Designing a minibinder for the ribonuclease P protein component

The target was the ribonuclease P protein component: MGSEPNKVATLPRSFRLSRQQGFTRILQVKARTNSWFAVHTKANVSGHARLGISVSKRVLPAATQRNKVKRLIRECFRRNARCGLTNDVVIRLRKPLVDKKDIAIARVALNESLISVLATK

The starting binder was: GKEELIKEIKENIKIILEEDPDFEFLPGDDPKYMGAEEFLSNLLESAENPDQAEEALKTVKILKDFILQ

Modelled complex:
């Protein structure tokens, strides 16, 4: 159907769907779970860590609360990427996370999950 | 037919957007991140291509099932 364009920045639609399909394969991998998060990981060919985040409205109805958890997730991800994490990672919040004490615990648990992924390379 | 596939894709997209309007995927050094709206719009556009419609439906169902966990 179409041909590939010469410029990488302007990928054709078939290229974008193919990446979407690769993304969904990670969603089918059994997660490492803790009280707060499900963490799906998959080796990739890009050599760069990539992040997907799912924080649903039924888990956290307020958008401001969802944004706070997404920031926590991005911070943990960035630190681990700097330490050599190169996997695709999708992180889903499993239950409400609002209380400061719980947030501190959840941050540690998420970081431990990501360190575990890094260690199994 | 094709009309039924497109209808089913749209129904799944509606469920996804109702539950996780903020879903996002951030590729590493690849092009800029793709938010839920762009991701799902691309899936719908793919469904208009008969060669890709069945795969687009499969993709959207996997995402819906993941979000509804």
């Amino acid at each position: 159907m179409g041909s590939e364009p010469n410029k990488v920045a302007t990928l054709p639609r078939s290229f974008r769907l193919s990446r979407q399909q690769g993304f969904t394969r990670i969603l089918q991998v059994k997660a490492r779970t803790n009280s707060w998060f499900a963490v799906h990981t998959k080796a990739n060919v890009s050599g760069h860590a990539r992040l997907g985040i799912s924080v649903s409205k039924r888990v956290l109805p307020a958008a401001t609360q969802r944004n706070k958890v997404k920031r926590l997730i991005r911070e943990c991800f960035r630190r681990n990427a700097r330490c050599g994490l190169t996997n695709d990672v999708v992180i889903r919040l499993r239950k409400p996370l609002v209380d400061k004490k719980d947030i501190a615990i959840a941050r540690v648990a998420l970081n431990e999950s990501l360190i575990s992924v890094l260690a199994t390379k | 037919g094709k009309e039924e596939l497109i209808k089913e894709i749209k129904e799944n997209i509606k469920i996804i957007l109702e539950e996780d309007p903020d879903f996002e995927f951030l590729p590493g050094d690849d092009p800029k991140y793709m938010g839920a709206e762009e991701f799902l719009s691309n899936l719908l556009e793919s469904a208009e291509n008969p060669d890709q419609a069945e795969e687009a439906l499969k993709t959207v169902k996997i995402l819906k099932d993941f979000i509804l966990q």

Every structure and every effect on binding described here was predicted by computer, not measured.

The first candidate changed the binder's phenylalanine 23 to methionine and aspartate 29 to asparagine, and it scored level with the starting design, which was retained. In the binder's loop, Met23 kept the ring's contact with target Ser54 but lost target Phe23. Position 29 only grazed the target, before and after.

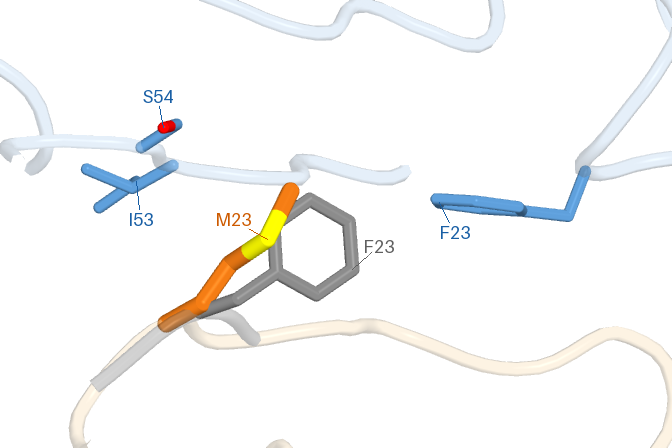
Binder phenylalanine 23 (gray) to methionine (orange), with target Phe23, Ile53 and Ser54 in blue. In every panel, a dashed line is a polar contact in that particular model; only those that persist from model to model count as bonds in the text.

Changing glutamate 19 to isoleucine and phenylalanine 23 to leucine also left predicted binding about the same, and neither change was kept. Ile19, in the first helix, preserved a hydrogen bond to target Lys57 that used only backbone atoms. Leu23, like methionine, reached target Ser54 but not Phe23.

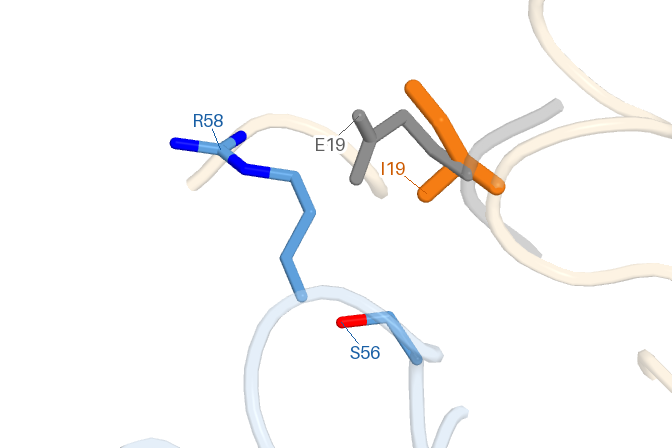
Glutamate 19 to isoleucine, beside target Ser56 and Arg58.

The next candidate combined aspartate 20 to asparagine, isoleucine 62 to aspartate, leucine 63 to proline and isoleucine 67 to leucine. It scored far below the starting design and could not be placed reliably on the target. In the third helix, Ile62 had rested against target Thr24, Leu27 and Gln28. A charge there and a helix-breaking proline next door were plausible causes, though neither was tested alone.

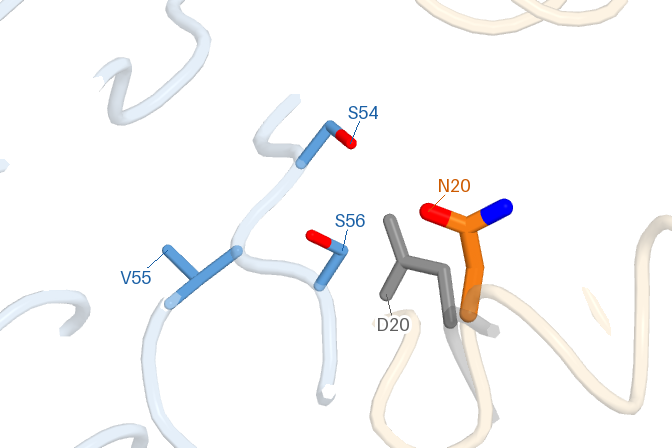
Aspartate 20 to asparagine, overlaid on the earlier pose near target Ser54, Val55 and Ser56.

Aspartate 20 to glutamate, with phenylalanine 25 to tyrosine, was predicted to improve binding, giving a new best design so far. The longer Glu20 kept the loop's hydrogen bond to target Ser54 and added one to the backbone of Val55. Tyr25 stayed against target Phe23 but left Arg50. The gain could not be assigned to either change, and both were carried forward.

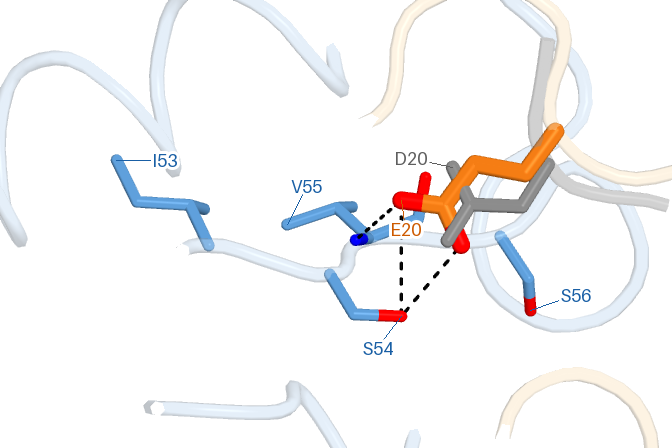
Aspartate 20 to glutamate, alongside target Ile53 through Ser56.

With glutamate 55 to lysine and threonine 59 to isoleucine, the design was expected to be a much weaker binder. Both positions lay in the third helix. Ile59 extended its contact from target Gln20 to Gln21 and Thr24, but Lys55 gave up a hydrogen bond to target Gln21 and lay against Leu17. The pair was discarded.

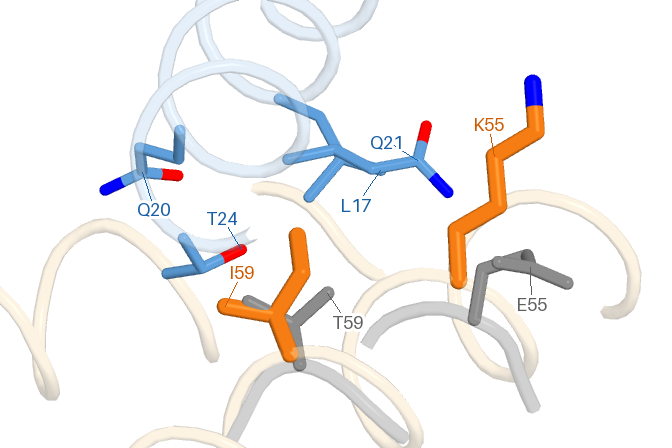
Threonine 59 to isoleucine and glutamate 55 to lysine, with target Leu17, Gln20, Gln21 and Thr24.

Leucine 26 to isoleucine, glutamine 52 to leucine, threonine 59 to isoleucine and lysine 61 to arginine together scored above the best design so far, and all were adopted. In the loop, Ile26 added contacts with target Phe23 and Asp88. In the third helix, Leu52 added target Arg13, and Ile59 spanned target Leu17, Gln20, Gln21 and Thr24, while Arg61 made no lasting contact. Broader nonpolar packing probably helped, though no single change could be credited.

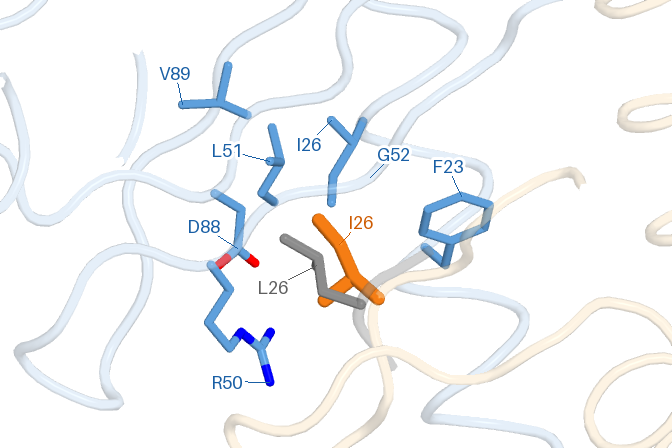
Leucine 26 to isoleucine, among target Phe23, Arg50, Leu51 and Asp88.

Glutamate 20 to tyrosine was predicted to impair binding severely. The ring still touched target Ser54, but the hydrogen bonds to Ser54 and Val55 disappeared, as did bonds made by the binder's nearby Glu19 and Asp22. A bulky ring seemed to fit poorly where a carboxylate had accepted hydrogen bonds.

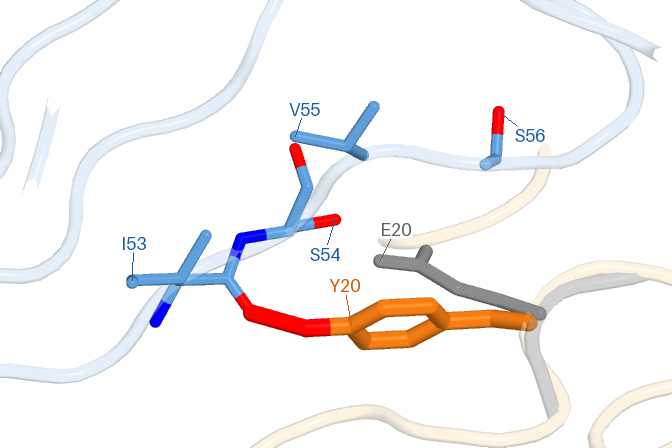
Glutamate 20 to tyrosine, near target Ser54, Val55 and Ser56.

Phenylalanine 23 to methionine, now made alone, gave a better predicted binder and was kept. Both side chains touched target Phe23 and Ser54, so the contacts did not explain the gain. The first candidate had carried the same change without benefit, suggesting that its value depended on the surrounding sequence.

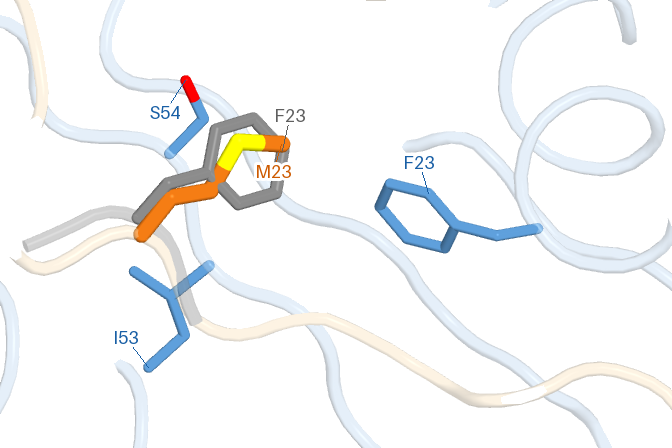
Binder phenylalanine 23 to methionine, against target Phe23, Ile53 and Ser54.

Glutamate 55 to lysine by itself scored far below the best design so far, and no dependable complex emerged. Glu55 had lain against target Leu17 and hydrogen-bonded to Gln21. Lysine cannot accept such a bond, and its positive charge may have been unwelcome on this arginine-rich target. This also made lysine the likely culprit in its earlier pairing with Ile59.

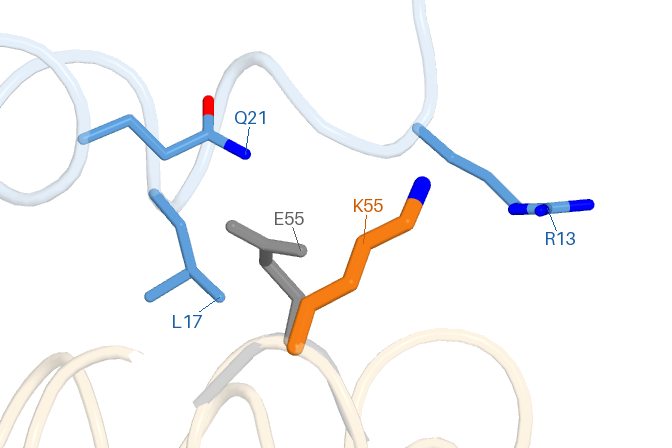
Glutamate 55 to lysine, overlaid on the earlier pose with target Arg13, Leu17 and Gln21.

Returning glutamate 20 to aspartate made little difference to predicted binding, so Glu20 stayed. The shorter acid held the hydrogen bond to target Ser54 but no longer reached Val55. The extra bond thus appeared dispensable at this stage, a reminder that a new contact need not be the source of a gain.

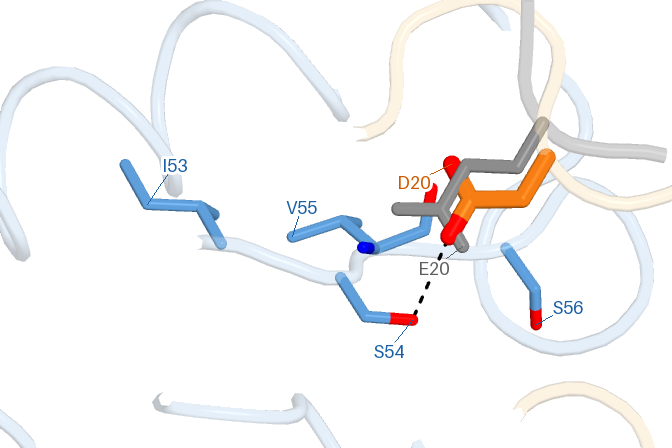
Glutamate 20 to aspartate, beside target Ser54, Val55 and Ser56.

A candidate carrying glutamate 19 to methionine and glutamate 55 to asparagine was a far poorer predicted binder. Met19 lost the hydrogen bonds to target Lys57 and Arg58, the shorter Asn55 scarcely reached target Leu17 and Gln21, and binder Glu20 lost its hydrogen bonds too. Since position 19 had earlier tolerated isoleucine, suspicion fell more on position 55, without proof.

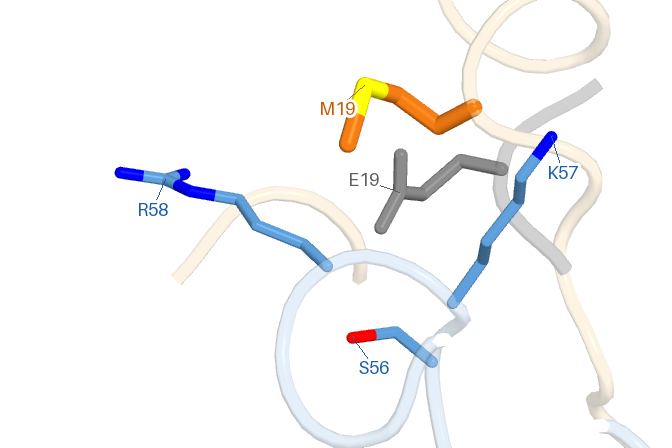
Glutamate 19 to methionine, with target Ser56, Lys57 and Arg58.

Glutamate 38 to valine and glutamine 69 to phenylalanine were together predicted to impair binding. Glu38, in the second helix, had only brushed target Gln20, and valine made no stable contact. The terminal Gln69 had hydrogen-bonded to target Arg92, which a phenylalanine side chain cannot do, so this was the more evident loss.

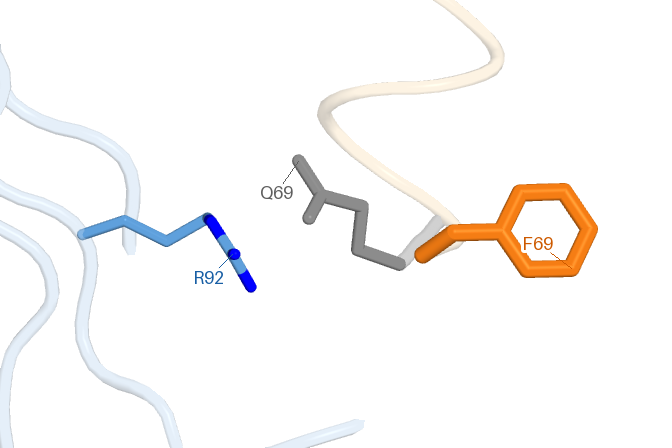
Glutamine 69 to phenylalanine, next to target Arg92.

Changing aspartate 22 to glutamate produced a candidate expected to be a weaker binder. Either acid in this loop position formed a salt bridge with target Arg66 and a backbone hydrogen bond to Lys70. The contacts therefore offered no explanation, although a longer side chain may cost more to hold in place.

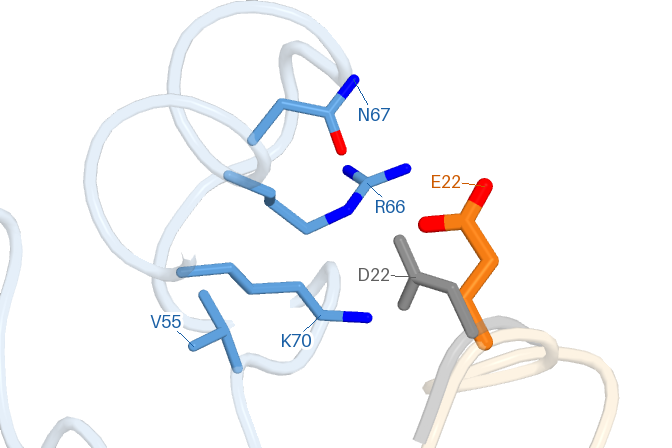
Aspartate 22 to glutamate, near target Arg66, Asn67 and Lys70.

Tyrosine 25 to phenylalanine with isoleucine 26 to glutamate scored far below the best design so far, leaving the binder's placement uncertain. Phenylalanine had served at position 25 in the starting design, which pointed to Glu26. The binder's Ile26 had nestled among target Phe23, Ile26, Arg50, Leu51, Gly52 and Asp88, where a carboxylate would probably be partly buried near another acid.

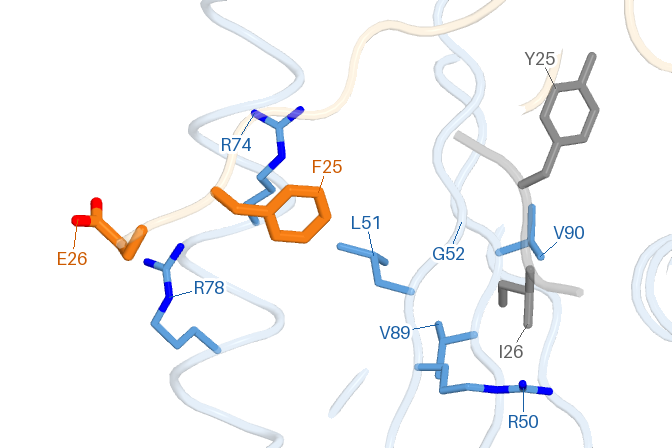
Isoleucine 26 to glutamate and tyrosine 25 to phenylalanine, overlaid on the earlier pose by target Arg50, Leu51 and Gly52.

Glutamate 24 to phenylalanine and phenylalanine 66 to methionine were predicted to impair binding greatly. In the loop, Phe24 kept the backbone pairing with target Ile53 but forfeited salt bridges to Lys70 and Arg74. In the third helix, Met66 retained target Leu27 and Arg92 but lost His40, Ser54 and Val90. The lost charge pairing, the reduced packing or both could have been responsible.

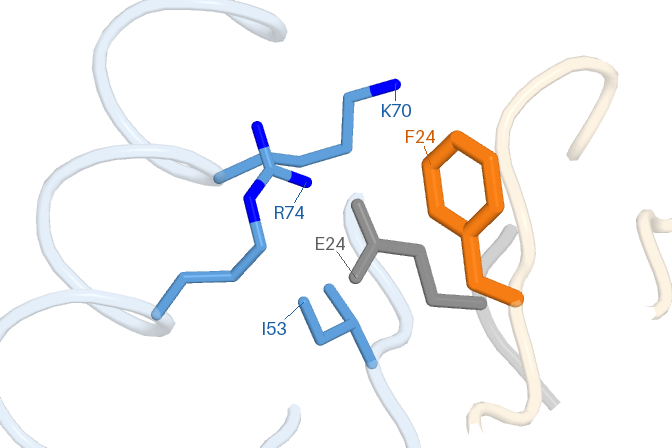
Glutamate 24 to phenylalanine, with target Ile53, Lys70 and Arg74.

Tyrosine 25 to leucine gave a poorer predicted binder. Leucine still met target Phe23, although binder Leu63 lost its contact with that ring. An aromatic side chain at position 25 may have organized the packing around target Phe23 better than a branched one.

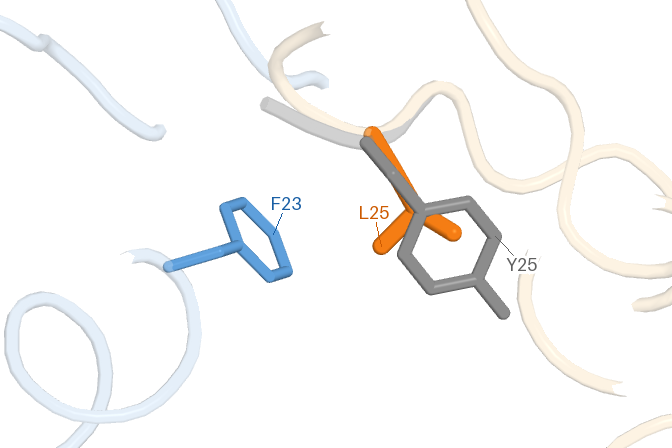
Tyrosine 25 to leucine, against target Phe23.

Proline 27 to aspartate with leucine 63 to isoleucine scored above the best design so far, and both changes were kept. In the loop, Asp27 lost a backbone hydrogen bond to target Arg50 but stayed against Arg19, whose charge may have suited an acid. In the third helix, Ile63 kept target Phe23 and added Thr24. Their separate contributions remained unknown.

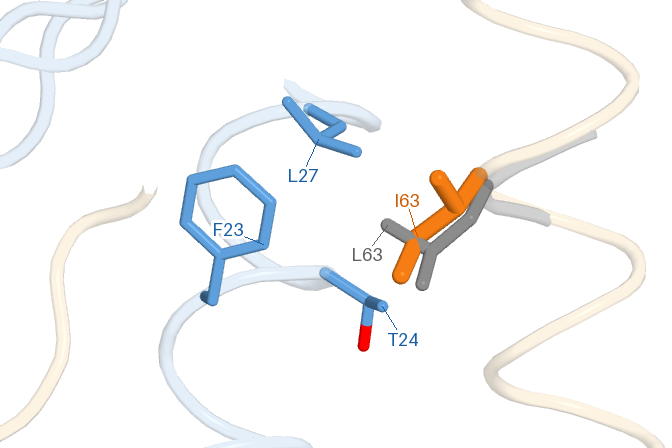
Leucine 63 to isoleucine, among target Phe23, Thr24 and Leu27.

After alanine 56 to glycine, the candidate was expected to be a far weaker binder, and it had no trustworthy bound arrangement. Ala56 had made only glancing contact with target Leu17, too little to explain the loss. Glycine's flexibility may instead have destabilized the third helix.

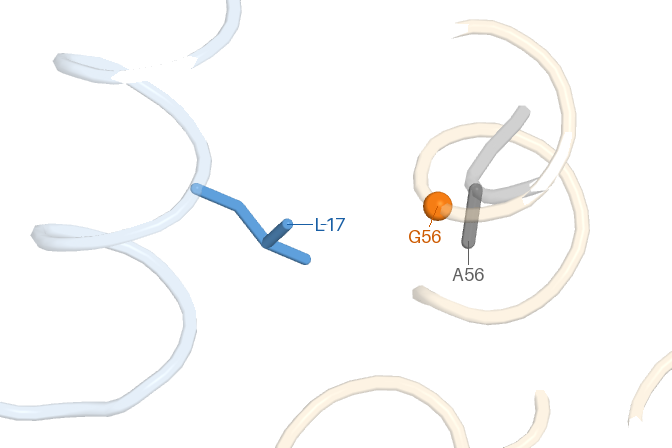
Alanine 56 to glycine, near target Leu17.

The best design overall was the one that introduced Asp27 and Ile63, having inherited Glu20, Met23, Tyr25, Ile26, Leu52, Ile59 and Arg61. It scored far above the starting design, and its interface was predicted with confidence.

Its sequence was: GKEELIKEIKENIKIILEEEPDMEYIDGDDPKYMGAEEFLSNLLESAENPDLAEEALKIVRIIKDFILQ

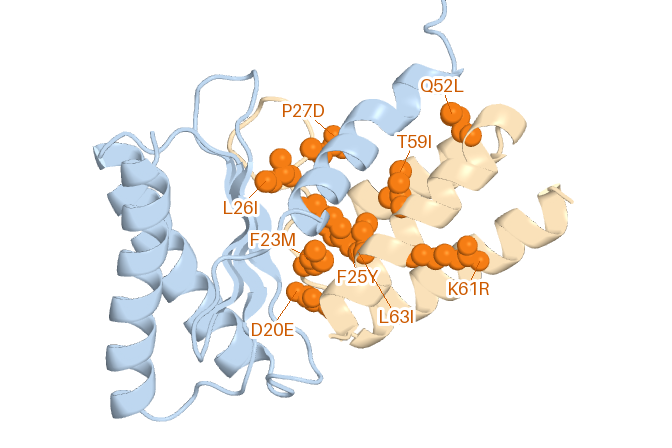
The final complex, with the target pale blue, the binder pale orange and side chains that differ from the start as orange spheres.

Against this target, the predictions favored a binder loop that mixed acids with nonpolar side chains. They preferred either acid at position 20 for target Ser54, aspartate at 22 for target Arg66, and probably glutamate at 24 for target Lys70 and Arg74. Around target Phe23, they favored methionine at binder position 23, an aromatic ring at 25 and a branched nonpolar residue at 26.

Along the binder's third helix, they favored glutamate at 55 facing target Gln21 and alanine at 56. The best design also had nonpolar residues at 52, 59, 62 and 63 and phenylalanine at 66, though these were tested only in combination. The clearest things to avoid were tyrosine at 20, lysine at 55 and glycine at 56. Combined changes also cautioned against acids at 26 or 62, proline within the third helix, and loss of the polar side chain at 69.